Designing a small binder for a ribonuclease P protein

A tryptophan juts from a helix at one end of this site, beside a hydrophobic sheet bordered by arginines and lysines. It belongs to our target, the ribonuclease P protein component of an unclassified Parcubacteria bacterium.

The target: MPVKLGRISRQKDFDRIWRQGKTWRNKFFVLRLLMNDLPHVRLAVVVSNKISRKAVVRNRLRRQTKEILRQALSDSAKGCDLVFIGQPSLVGGDFLEIKEAVVDLLKKSDV

The starting binder, 70 residues long: ENAAAAAGANEKMTQLEFAEFMADIIEDALKNGFDDDDDDDGIDDRLFLKDFYKPTKRYLREYRARRRRQ

In silico complex, binder last:
């Protein structure tokens, strides 16, 4: 079983991420990250209407991104809150391009 | 030194840059809508917009007011 991933859901956690998070970007995503003291990573993947007006497309991109993250984070020892936010180019990305972009940001952020 | 600065600076965002990125998403969501259902596919967008909207708008309003020439 890959690493357990939680969901960022509480307002106080988003408030902390807003105030104290660090942010990186590439062609497909903006990643905002804040270390937590939990034994696992918590995640939010945001694909807004700006990326695509079609709900089927947004849901596919969210699911693809979450699955890539689940697999890429399987050996991570670092507990953190990750917010991945899609950029407009994301809609044109195939699976391998999206995977490369996710891995790139994990590497840049030292997760 | 210059190579490291070019690589790092282009990929990391300041709080102002993040707030401006957020404002663009929020403005589009107000104009064109967003996912507001509670299912697993859309809940991250709803929570994200709900909890980042007000602090983003406040931050930019206050920042721009302080930077404005009197």
């Amino acid at each position: 079983m890959p690493v357990k991933l939680g969901r960022i859901s509480r307002q106080k956690d988003f408030d902390r991420i807003w105030r104290q998070g660090k942010t990186w970007r590439n062609k497909f995503f903006v990643l905002r990250l804040l270390m937590n003291d939990l034994p696992h990573v918590r995640l939010a993947v945001v694909v807004s209407n700006k990326i695509s007006r079609k709900a089927v497309v947004r849901n596919r991109l969210r699911r693809q991104t979450k699955e890539i993250l689940r697999q890429a984070l399987s050996d991570s020892a670092k507990g953190c809150d990750l917010v991945f936010i899609g950029q407009p180019s994301l809609v044109g990305g195939d699976f391998l391009e999206i995977k490369e972009a996710v891995v790139d940001l994990l590497k840049k952020s030292d997760v | 030194e210059n190579a490291a600065a070019a690589a790092g600076a282009n990929e990391k965002m300041t709080q102002l840059e993040f707030a401006e990125f957020m404002a663009d998403i929020i403005e589009d969501a107000l104009k064109n809508g967003f996912d507001d259902d509670d299912d697993d596919d859309g809940i991250d967008d709803r929570l994200f917009l709900k909890d980042f909207y007000k602090p983003t708008k406040r931050y930019l309003r206050e920042y721009r007011a302080r930077r404005r020439r009197q």

Nothing here has been tested in a lab; structures and effects on binding all come from computation. The binder meets the target with a short strand, two helices and an acidic loop between them. Each candidate alters the baseline, our best design so far. Changed residues are always the binder's, and the partners they touch are the target's.

We begin with E11K, F21N, D51N and T56N. E11 pairs backbones with target R25, F21 rests on V30 and I85, D51 on Q11 and F14, and T56 on W18. The candidate is expected to be a much weaker binder. No reliable placement emerges, so blaming F21's lost ring is only a guess.

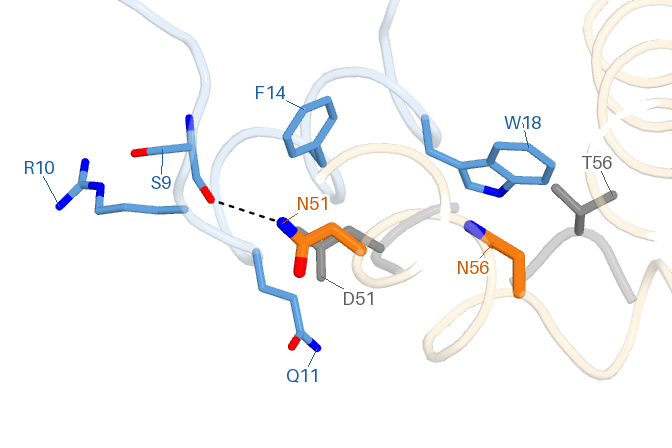
D51N and T56N near target Q11, F14 and W18, with old side chains gray, new ones orange and target residues blue. Here and below, any dashes link polar atoms that lie close in one sampled model; the description keeps to bonds found in a majority of the models.

Next come E11F, A19T, I25V and D28E. Besides E11's backbone pairing, A19 grazes target W18, I25 grazes S48 and I85, and D28 binds K50 and R53. The prediction is a weaker binder. F11 reaches target K108, but E28 loses its hydrogen bond and salt bridge, perhaps because it is too long.

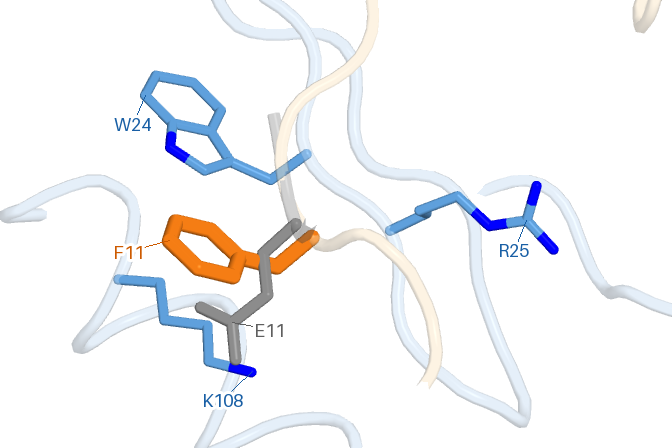
E11F beside target W24, R25 and K108.

Now take D44Q, L47R, D51A and P55R, on the second helix. D44 forms salt bridges with target R7 and K66, L47 touches S9 and F14, D51 touches Q11 and F14, and P55 meets W18. This is expected to be a stronger binder, and all four changes enter the baseline. Q44 hydrogen-bonds to the backbone of target I8 and L43, R47 to that of S9, and R55 pairs with D15. Binder D41 takes over the bridges to R7 and K66, so the gain may come from adding bonds while keeping charges paired.

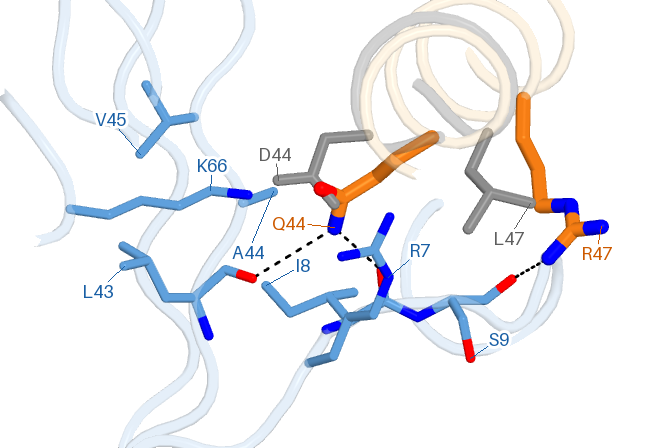
D44Q and L47R among target R7, I8, S9, L43 and K66.

Consider F18K, D24E, D35E and R47E. F18 nestles among target W18, T23, V30, R32 and I85; D24 brushes K50, D35 bridges R58 and R62, and R47 bonds to S9. A far weaker binder is expected, with no dependable bound structure. Putting lysine's charge in a largely hydrophobic hollow is a plausible cause.

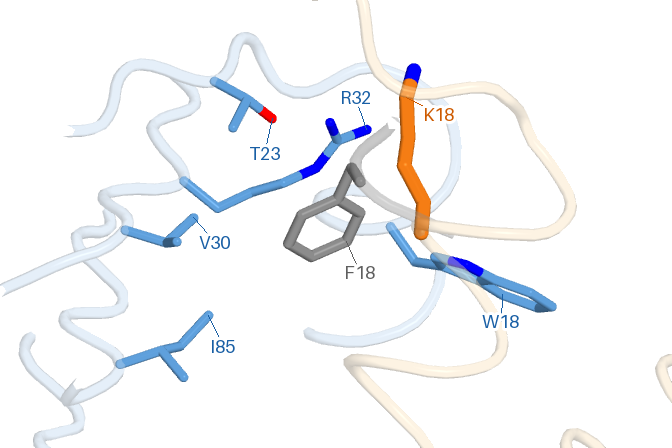
F18K amid target W18, T23, V30, R32 and I85.

Then we have F21W, G33E, F34Y and D45N. F21 covers target V30, I85 and Q87, G33 and F34 adjoin N49, and D45 contacts V46, V47 and R62. We expect an equally strong binder, and the baseline stays. W21 adds a hydrogen bond to Q87 while N45 gives up the R62 salt bridge, effects that may cancel.

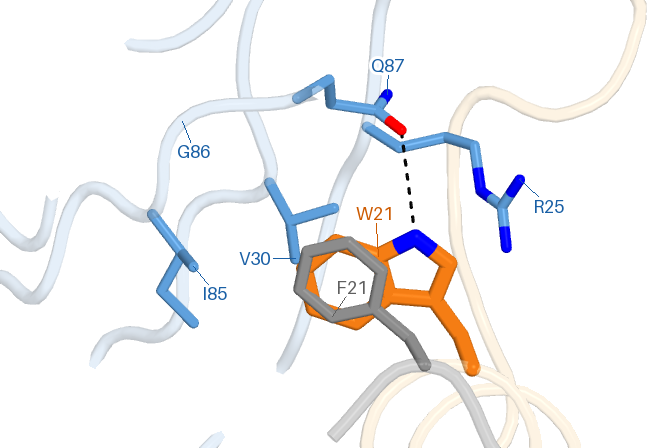
F21W by target V30, I85 and Q87.

Another candidate combines K12E, D40E, D45E and F48M. K12 lies on target W24, D40's backbone bonds to R7, D45 bridges R62, and F48 covers F14, V46, V83 and I85. It is expected to be a stronger binder and becomes the baseline. E40 adds a salt bridge to R7, E45 keeps R62, and M48 retains F14 and V46. Extra negative charge probably suits this basic target, though no change is tested alone.

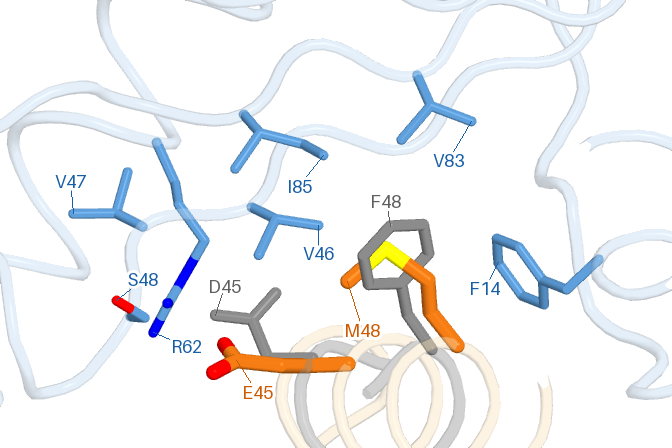
D45E and F48M near target F14, V46 and R62.

We turn to Q15M, F34M, R47L and Y59F. Q15 hydrogen-bonds to target W18 and R32, F34 to N49 and R47 to S9, while Y59 leans on W18. The predicted result is neither a stronger nor a weaker binder, so none is kept. M15 and L47 trade hydrogen bonds for packing, apparently an even exchange.

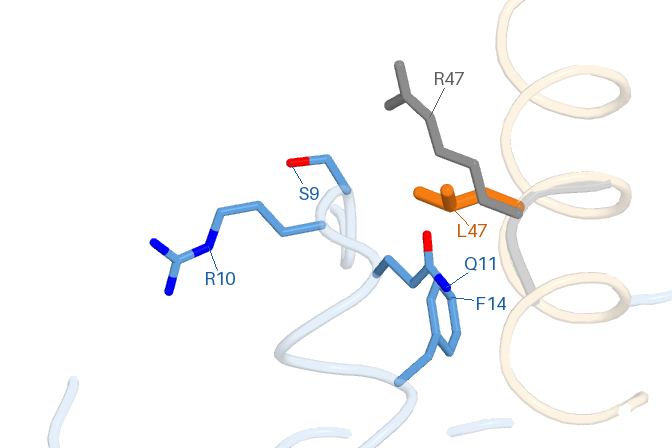
R47L alongside target S9, R10, Q11 and F14.

What about A9E, N32S, F34L and M48F? A9 skims target R25 and N26, N32 touches R53, F34 bonds to N49, and M48 contacts F14 and V46. Here a weaker binder is expected. F48 regains V83, but L34 leaves the target and binder D28 loses its bridge to R53, so the cost may lie around the loop.

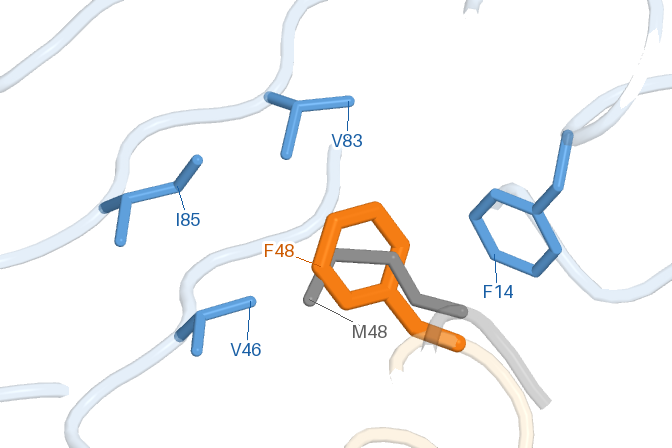
M48F facing target F14, V46, V83 and I85.

Next are F34P, D35F, K50R and F52Y. F34 bonds to target N49, D35 bridges R58 and R62, binder K50 touches Q11, and F52 sits against F14 and W18. This should be about as strong a binder, leaving the baseline in place. Y52 keeps both aromatic partners, and F35's packing on N49, R53 and R58 may offset the lost bridges.

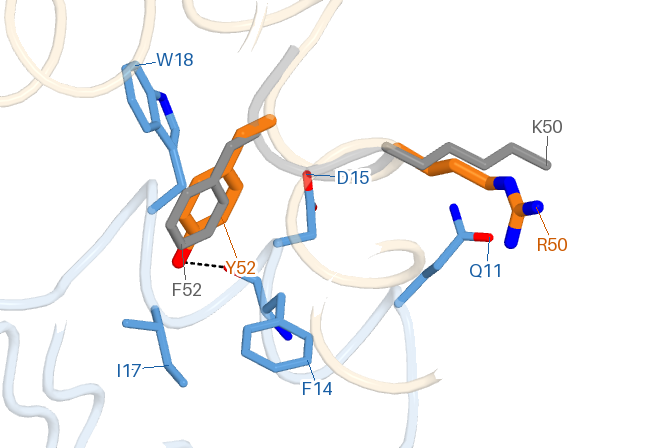
F52Y and K50R near target Q11, F14 and W18.

Now come G8A, D41N, Q44H and R47L. G8 grazes target R25, D41 bridges R7, R62 and K66, Q44 bonds to R7, I8 and L43, and R47 to S9. The model expects a weaker binder. Neutral N41 forms no salt bridges, and H44 keeps only the hydrogen bond to I8. Since R47L was tolerated earlier, these two are likelier causes.

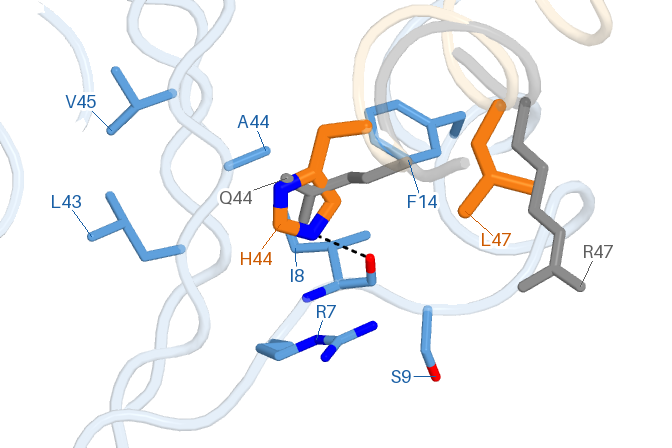
Q44H and R47L by target R7, I8, S9 and L43.

Take E11G, K50R, K54R and Y59F. E11 pairs with target R25, binder K50 touches Q11, K54 has no regular partner, and Y59 touches W18. An equally strong binder is predicted, and the baseline holds. These contacts all survive, including position 11's backbone pairing, which needs no side chain.

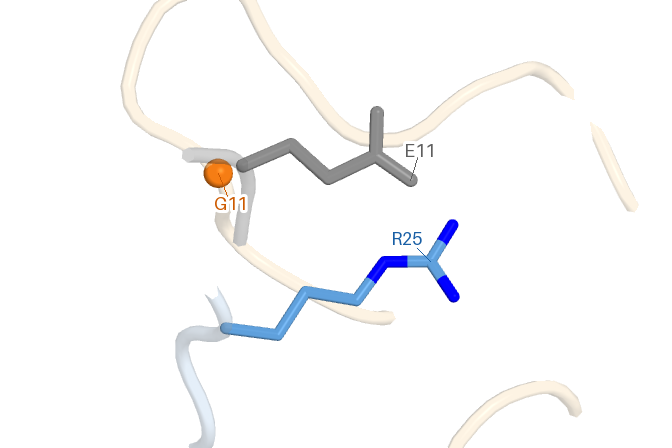
E11G opposite target R25.

With D24A, D41A, Q44Y and R55D, we alter D24's bridge to target K50, D41's to R7, R62 and K66, Q44's hydrogen bonds and R55's bridge to D15. The candidate is expected to be a weaker binder. Those salt bridges vanish, and D55 faces the like charge of target D15, which probably adds to the cost.

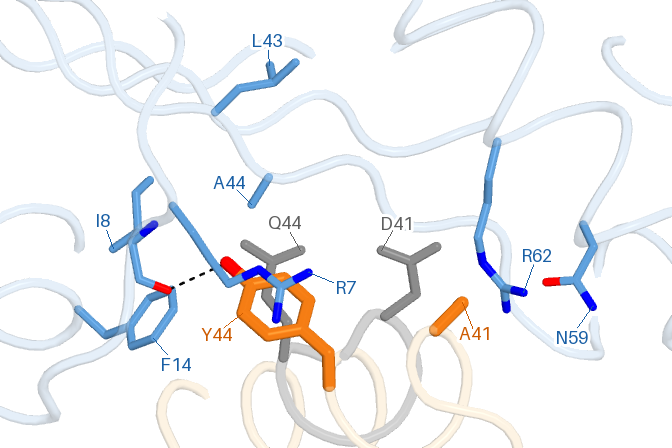
Q44Y and D41A near target R7, I8, L43 and R62.

Consider A9Q, Q44R, E45S and F52N. A9 skims target R25 and N26, Q44 bonds to R7, I8 and L43, E45 bridges R62, and F52 contacts F14 and W18. We expect a much weaker binder. R44 puts positive charge beside R7, S45 loses the bridge, and N52 loses F14; any of these could contribute.

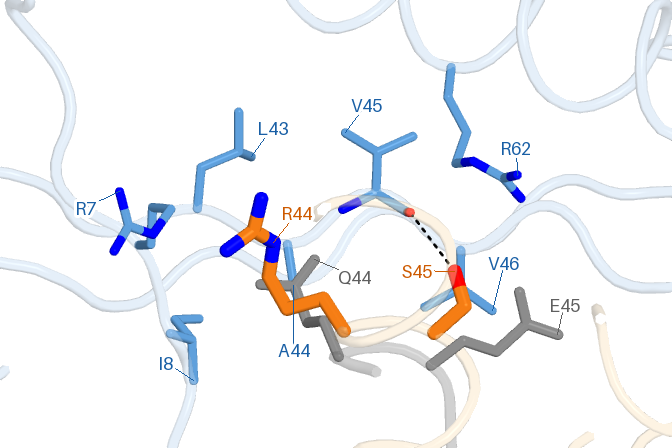
Q44R and E45S among target R7, I8, L43 and R62.

Then come D41R, K50R, A51N and F52M. D41 holds target R7, R62 and K66, binder K50 and A51 touch Q11, and A51 and F52 touch F14. Again the prediction is a far weaker binder. M52 keeps its partners, but R41 confronts R7 and K66, suggesting repulsion where there was attraction.

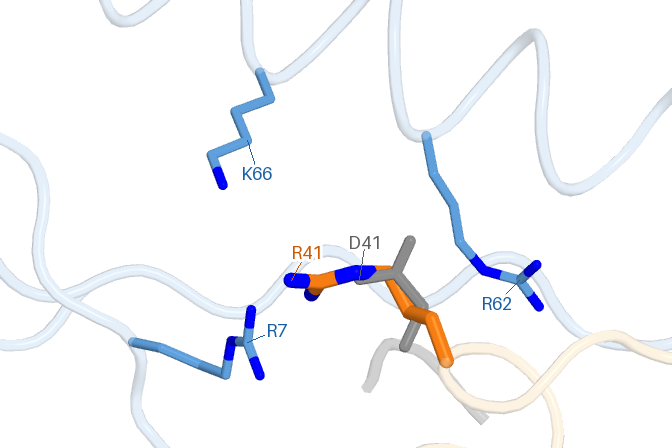
D41R facing target R7, R62 and K66.

Next we try Q15W, G33D, E40R and R55L. Q15 bonds to target W18 and R32, G33 to N49, E40 to R7 and R55 to D15. This is expected to be a much weaker binder. W15 and L55 offer only packing, D33 loses contact, and R40 meets R7, probably another charge conflict.

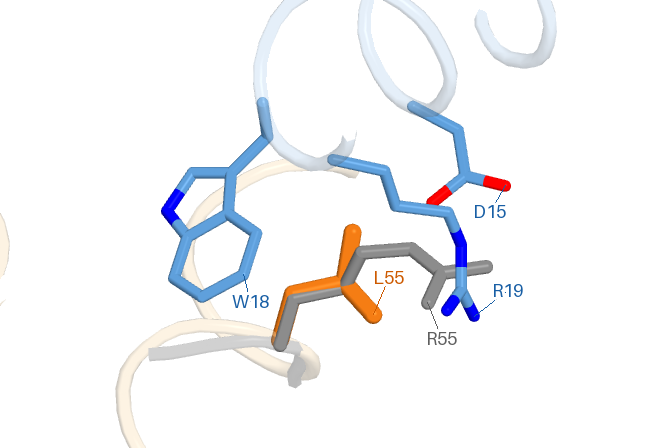
R55L beside target D15, W18 and R19.

Now take N32Y, D41E, R55A and Y59E. N32 touches target R53, D41 bridges its three basic partners, R55 pairs with D15, and both R55 and Y59 flank W18. A considerably weaker binder is expected. E41 still bridges R7 and K66 but not R62, A55 loses D15, and E59 scarcely reaches W18. Keeping the charge at 41 seems unable to cover these losses.

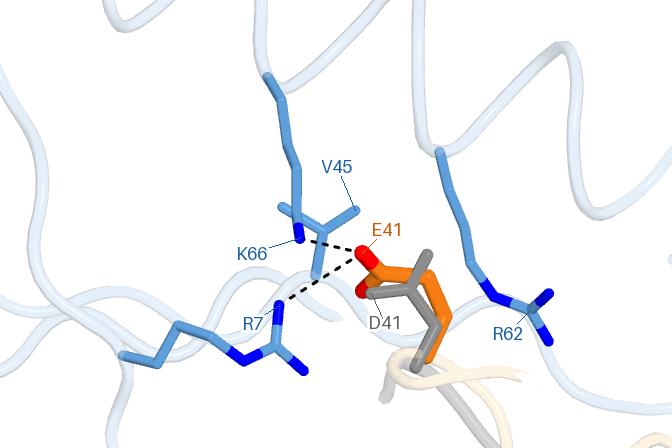
D41E among target R7, R62 and K66.

Another set is F18D, F21I, A51G and F52W. F18 contacts target W18, T23, V30 and R32, F21 contacts V30 and I85, A51 contacts Q11 and F14, and F52 contacts F14 and W18. The model predicts a far weaker binder. D18 bridges R32 and W52 gains neighbors, but the binder shifts and its M13 unpairs from target T23. Losing the first helix's aromatic anchors may explain this.

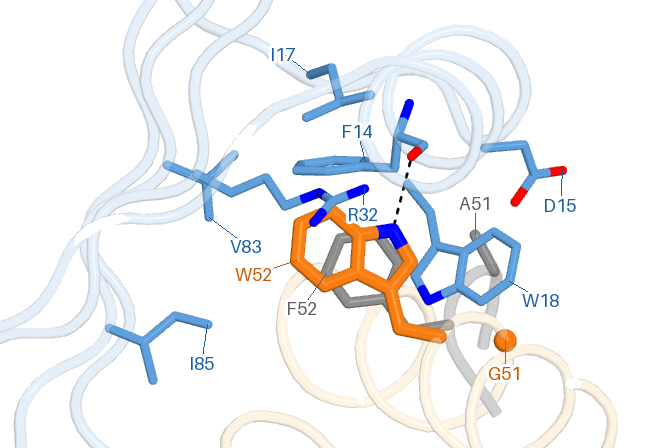
F52W and A51G near target F14, I17, W18 and R32.

Consider F21Y, Q44F, R47S and R55Y. F21 rests on target V30 and I85, Q44 bonds to R7, I8 and L43, R47 to S9 and R55 to D15. This is expected to be a much weaker binder. Y21 keeps its contacts, but F44 makes no hydrogen bonds, S47 loses contact, and binder E40 and D41 lose their bridges to R7. The polar network there seems to unravel.

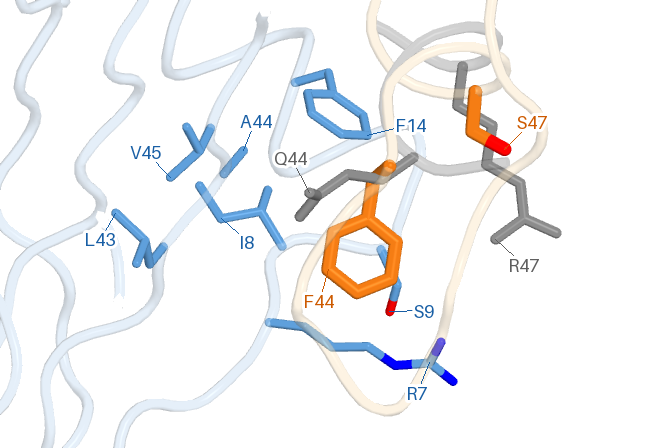
Q44F and R47S by target R7, I8, S9 and L43.

The best design carries K12E, D40E, D44Q, D45E, L47R, F48M, D51A and P55R, and is expected to be a much stronger binder than the start.

Its sequence: ENAAAAAGANEEMTQLEFAEFMADIIEDALKNGFDDDDDEDGIQERRMLKAFYKRTKRYLREYRARRRRQ

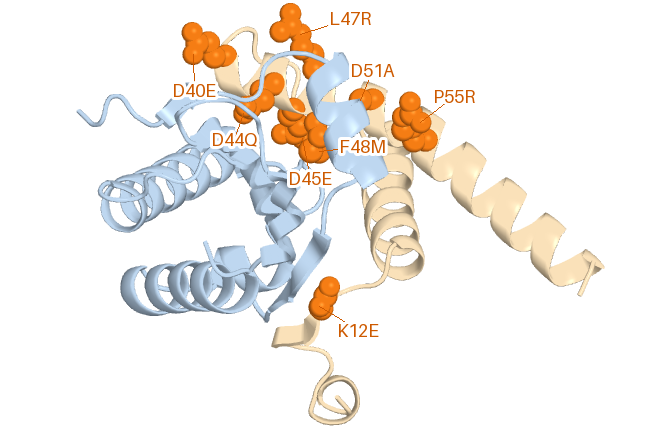
The whole final complex, target pale blue and binder pale orange, with side chains that differ from the start as orange spheres.

So what does this target want? Changes came in groups, so individual preferences are inferences. The predictions favor backbone pairing with target T23 and R25, aromatic rings at binder positions 18, 21 and 52 against the sheet, F14 and W18, and methionine at 48 on F14 and V46. They favor acids at binder 40, 41 and 45, especially aspartate at 41, facing target R7, R62 and K66. Glutamine at 44 suits the exposed target backbone, arginine at 55 complements target D15, and 47 accepts arginine or leucine. They disfavor positive charge at binder 40, 41 or 44, rings at 44, and charged or small polar replacements for the aromatic anchors.